Our target was a polyhydroxyalkanoic acid system family protein from a Hyphomicrobiales bacterium. Its site was a helical stretch and the neighbouring loops, where hydrophobic side chains lay among polar and charged ones.

The target sequence was: MPQPVTFTISHRLGKDEAARRLRKGFADLPTNFTPLFRINDQRWTGDRFDFSLSALAQLITGTVEVFDDNVRVELILPSLLARFASQIPGLIQREARLMLEKK

We began with this 82-residue minibinder: MERSFTYRYRIDGGELDLSFRGDDGEVFLLRLSVDLAIPIEDLADAFADLIDSAEEESHRRFLFLAAFAALEAIMEARARLQ

Every structure and binding outcome here came from a prediction, and nothing was measured.

At the start, the binder's first helix lay against target L80, R83, F84 and Q87. Its second helix reached from target L91 and R94 to the loops carrying L36, F37 and L56. All mutations were in the binder.

So, the E2P/L65F variant versus the starting design: it was predicted to bind tighter. On the second helix, leucine 65 had touched target L36, and phenylalanine reached F37 as well. Loop position 2 made no lasting contact either way. The ring plausibly covered the hydrophobic loop better, though the mutations were not tested apart. Both were kept.

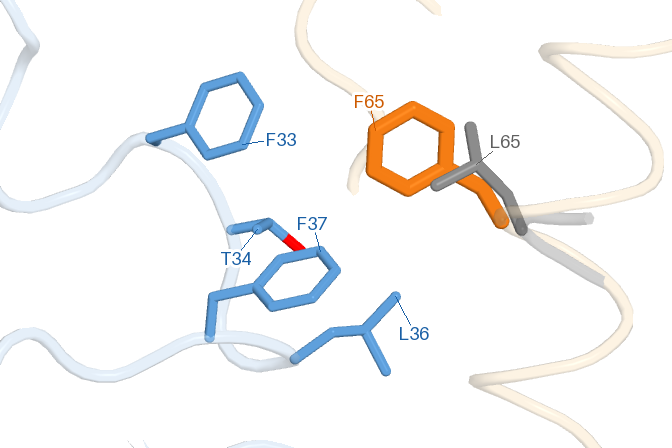
L65F is shown beside target L36 and F37, with the old side chain gray, the new one orange and target residues blue. The close-ups each come from a single predicted structure, whose polar contacts are dashed; the text goes by what most predictions agree on, which may be fewer bonds.

The A48S variant's predicted affinity increased. Alanine, on the first helix, had rested on target F84 and made a backbone hydrogen bond to Q87. Serine preserved that and added hydrogen bonds to Q87 and the backbone of R83, suggesting that a small hydroxyl suited this polar edge. We carried it forward.

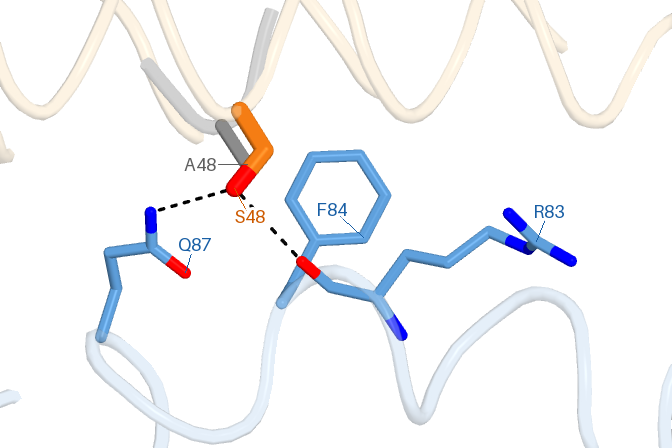
A48S is shown with target R83, F84 and Q87.

If I51V/F68Y were made, binding would probably be badly compromised. On the first helix, the shorter valine lost target F84. On the second, tyrosine 68 hydrogen-bonded to the backbone of target L36 and L56 but gave up phenylalanine's contacts with F37, L81 and F84. Binder A44 and F47 also left F84, so the new bonds apparently could not repay the lost packing.

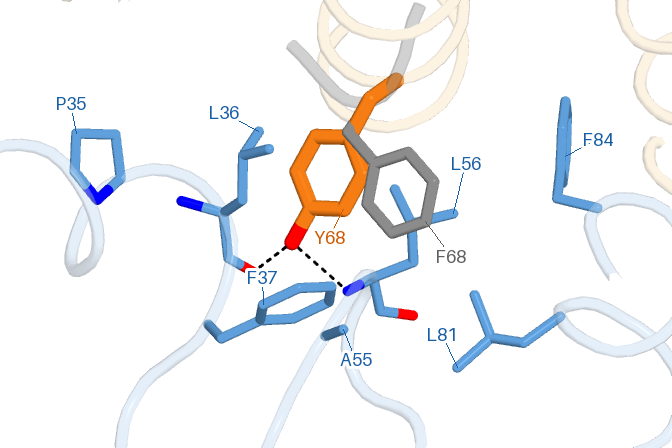
F68Y is shown among target L36, F37, L56, L81 and F84.

With D52R/F68N in place, the target was predicted to be engaged far worse than by the best design so far. D52, on the first helix, had hydrogen-bonded to target Q87, and F68 had sat among hydrophobic residues. No reliable binding arrangement emerged, so I can only infer that small, polar asparagine replaced the ring poorly, and the charge reversal may have contributed.

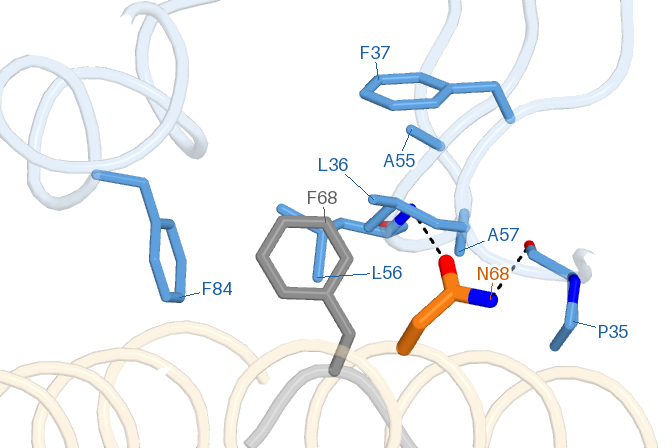
F68N is shown with target F37, L56 and F84.

Next, F65M/F68D versus the best design so far: predicted binding was much weaker. Both phenylalanines had touched target F37, and this variant could not be placed with confidence. Burying a charged aspartate in that greasy patch would likely be costly, although its effect was not separated from methionine's.

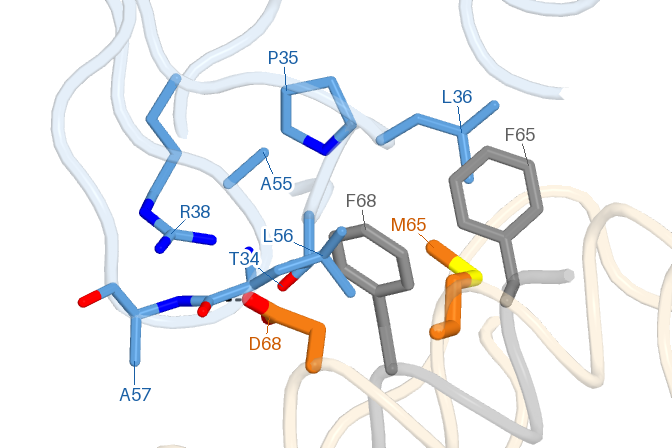
F68D and F65M are shown near target L36, A55 and L56.

The A44V variant's computed affinity decreased. Alanine, on the first helix, had touched target F84; valine also reached L80 and R83, and binder R61 gained a salt bridge to target E95. Those gains did not explain the decline. Perhaps branched valine suited this closely fitting helix less well.

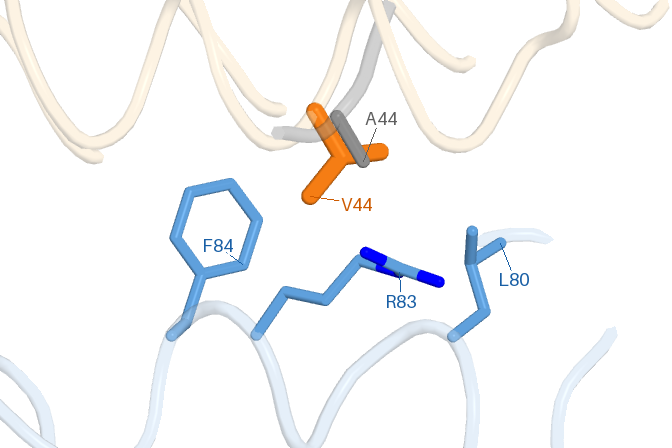
A44V is shown against target L80, R83 and F84.

If A44Q were made, binding would probably be severely compromised. Where alanine had nestled against target F84, glutamine gave no trustworthy model of the complex. Together with valine, it suggested that there was little room here.

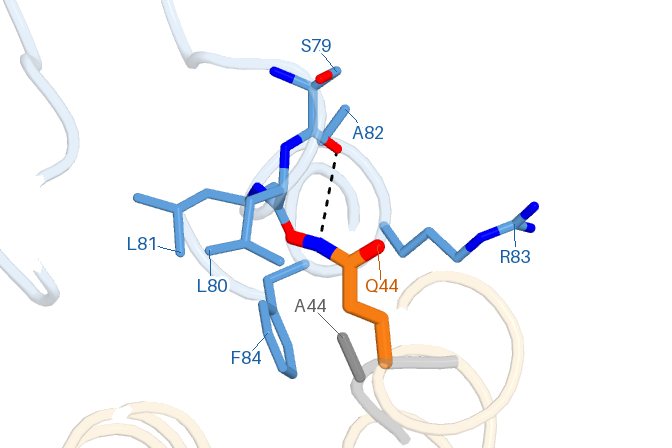
A44Q is shown alongside target S79 through F84.

With S4G/R8E in place, modelled engagement was better than for the best design so far. Neither position 4, in a loop, nor position 8, on the first strand, had a persistent target contact before or after. The contacts offered no explanation, though loop flexibility or overall charge might have mattered. Both mutations stayed.

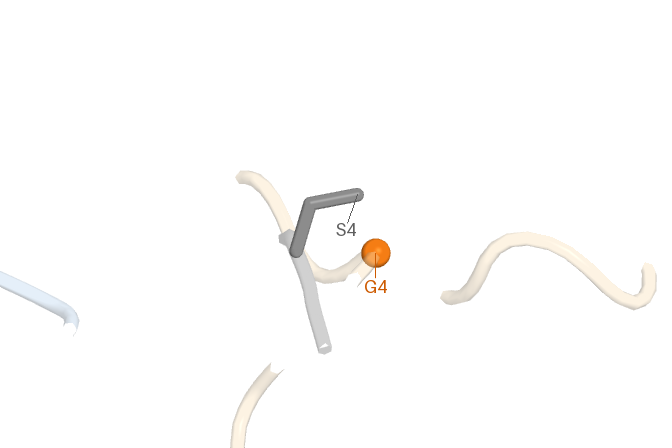
S4G is shown with no target residue near enough to draw.

So, P2G/D52I versus that updated design: it was predicted to bind more weakly. P2 had by then settled against target T34, a contact glycine lacked. Isoleucine 52 only grazed target S86 and Q87, losing aspartate's hydrogen bond, and binder S48 lost its backbone bond to Q87. Either mutation could have been responsible.

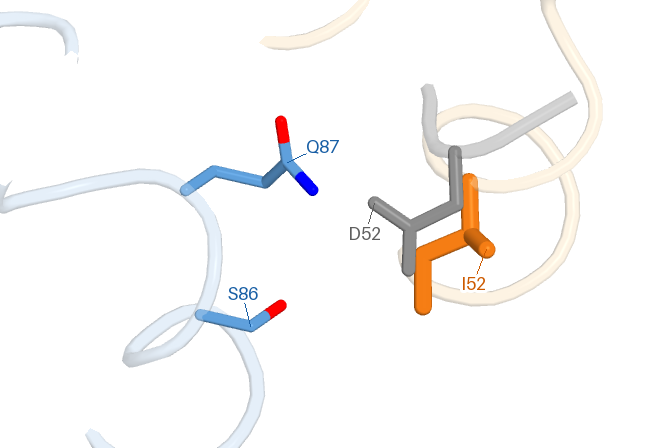
D52I is shown beside target S86 and Q87.

The R61H variant's predicted affinity decreased. On the second helix, arginine had leaned on target L91, close to the like charge of R94. Histidine kept L91 and hydrogen-bonded to R94. That looked favorable on paper, so the contacts left this result unexplained.

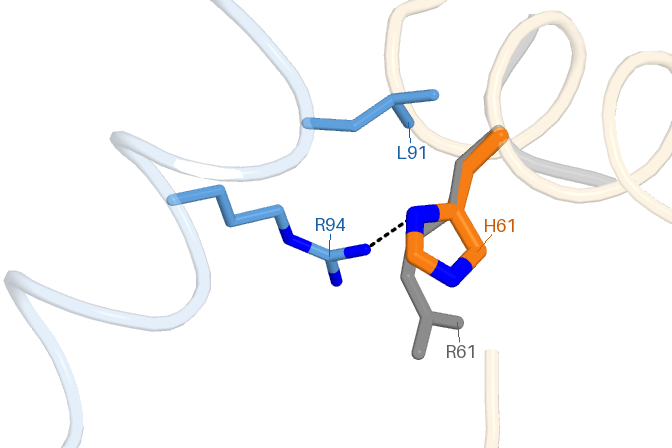
R61H is shown with target L91 and R94.

If R3L/I40L were made, binding would probably be compromised. Loop residue R3 had lacked a stable partner, whereas leucine met target F33 and E95. Position 40, on the first helix, only brushed target L80 either way, and binder E57 gained a salt bridge to target R94. Nothing in these contacts accounted for the drop.

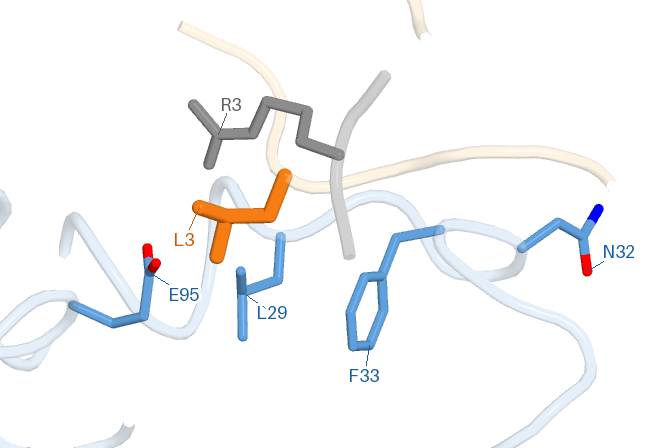
R3L is shown near target F33 and E95.

With E41K/L71T in place, predicted engagement was far worse than for the best design so far. On the first helix, lysine 41 still touched target R83, but set positive charge beside positive charge. On the second, threonine 71 kept target L56 and lost F84. Binder F47 also lost F84, and binder S48 its bond to the R83 backbone. Repulsion and thinner packing may both have hurt.

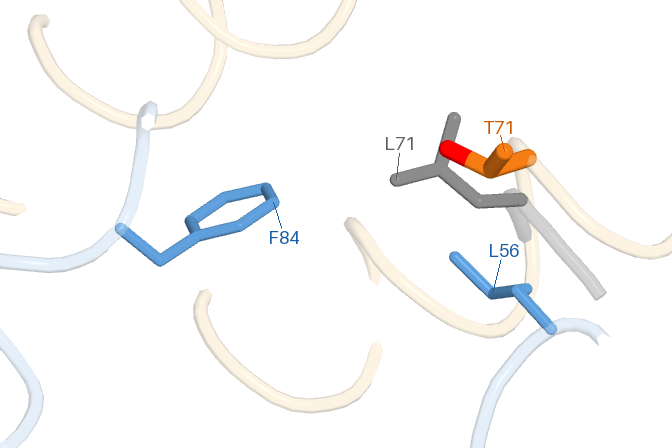
L71T is shown with target L56 and F84.

Then P2S/F68M versus the best design so far: they were predicted to bind about equally. Serine lost proline's contact with target T34. Methionine lost target F37 but held L56, L81 and F84, suggesting that a flexible hydrophobic chain could stand in for the ring. The variant was not adopted.

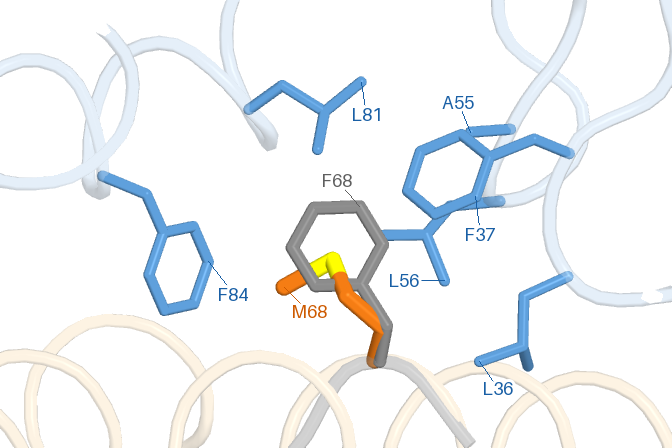
F68M is shown among target F37, L56, L81 and F84.

The L18V variant's computed affinity decreased. This position on the second strand had no sustained target contact with either side chain. Any explanation had to be indirect, perhaps altered packing within the binder.

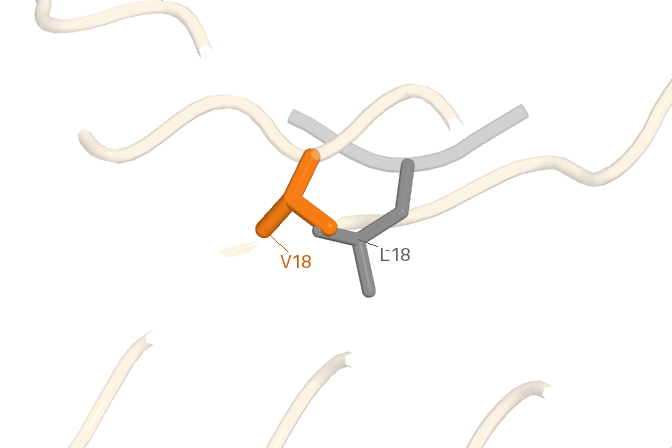
L18V is shown with no target residue in range.

If S48T/F64I were made, binding would probably suffer greatly. Threonine touched target R83 and F84 but, despite its hydroxyl, made none of serine's hydrogen bonds. On the second helix, isoleucine 64 retained target Q87 and L91 while losing F84 and I88. Binder F47 and F65 also lost target F84 and F37, respectively. Both the polar and hydrophobic fit seemed disturbed.

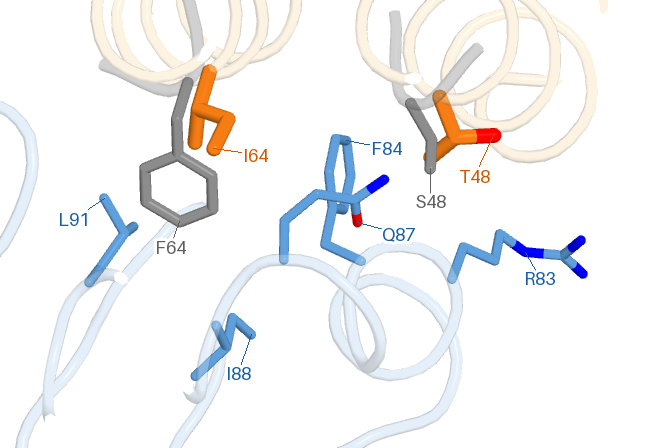
F64I and S48T are shown with target R83, F84, Q87, I88 and L91.

With S48A in place, the target was expected to be engaged worse than by the best design so far. Alanine still rested on target F84, but the hydrogen bonds to R83 and Q87 disappeared. This reversal again pointed to the value of serine's hydroxyl.

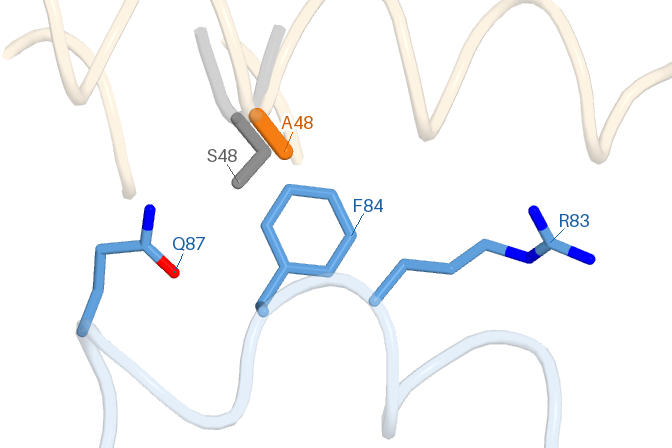
S48A is shown beside target R83, F84 and Q87.

So, S48P/F68Y versus the best design so far: it was predicted to bind far more weakly. Proline touched target R83 and F84 without serine's hydrogen bonds, and may have distorted the helix. Tyrosine again bonded to the backbone of target L36 and L56 while leaving F37, L81 and F84. Their shares of the loss could not be separated.

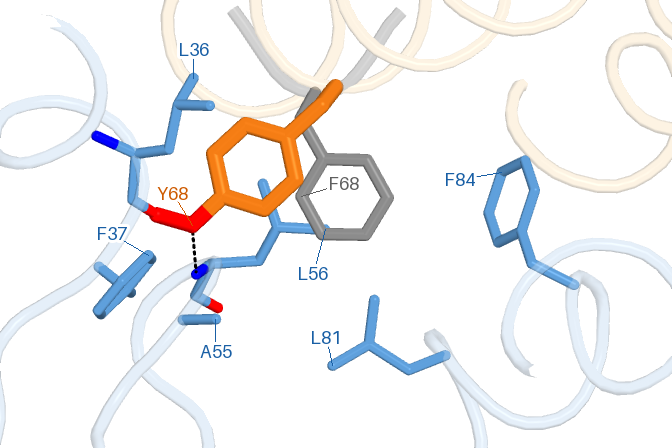
F68Y is shown with target L36, F37, L56, L81 and F84.

The best design overall carried E2P/S4G/R8E/A48S/L65F and was predicted to bind far better than the start, with a confidently modelled interface.

Its sequence was: MPRGFTYEYRIDGGELDLSFRGDDGEVFLLRLSVDLAIPIEDLADAFSDLIDSAEEESHRRFLFFAAFAALEAIMEARARLQ

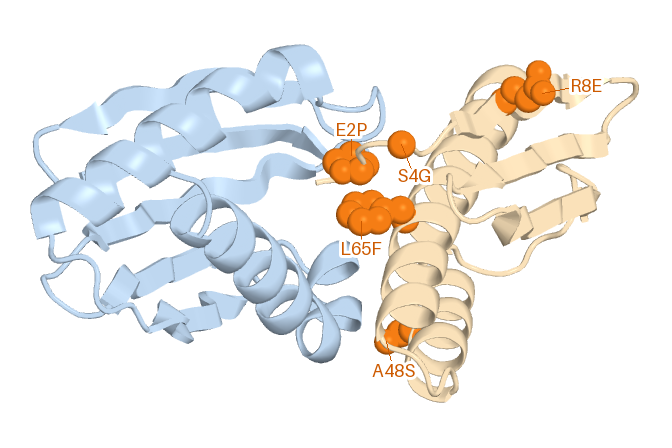
The final complex is shown with the target pale blue, the binder pale orange and side chains that differ from the start as orange spheres.

What did this target want from a binder? The predictions favored a hydrophobic surface around target F84, built from binder F47, I51, F64, F68 and L71, with F65 extending it to target F37. Methionine appeared tolerable at 68. Variants with tyrosine, asparagine or aspartate there, or smaller side chains at 51, 64 or 71, fared far worse, though each carried another mutation.

Along target R83 and Q87, the predictions favored a close, polar fit. The clearest evidence supported serine at binder position 48 and alanine, rather than anything larger that was tried, at 44. The best design also kept acidic E41, D45 and D52, and positive charge at 41 or 52 looked best avoided, on evidence from paired mutations. Finally, the predictions favored keeping binder L18, R61 and the G4/E8 pair for reasons the contacts did not reveal, and extra contacts alone were no guarantee of better predicted binding.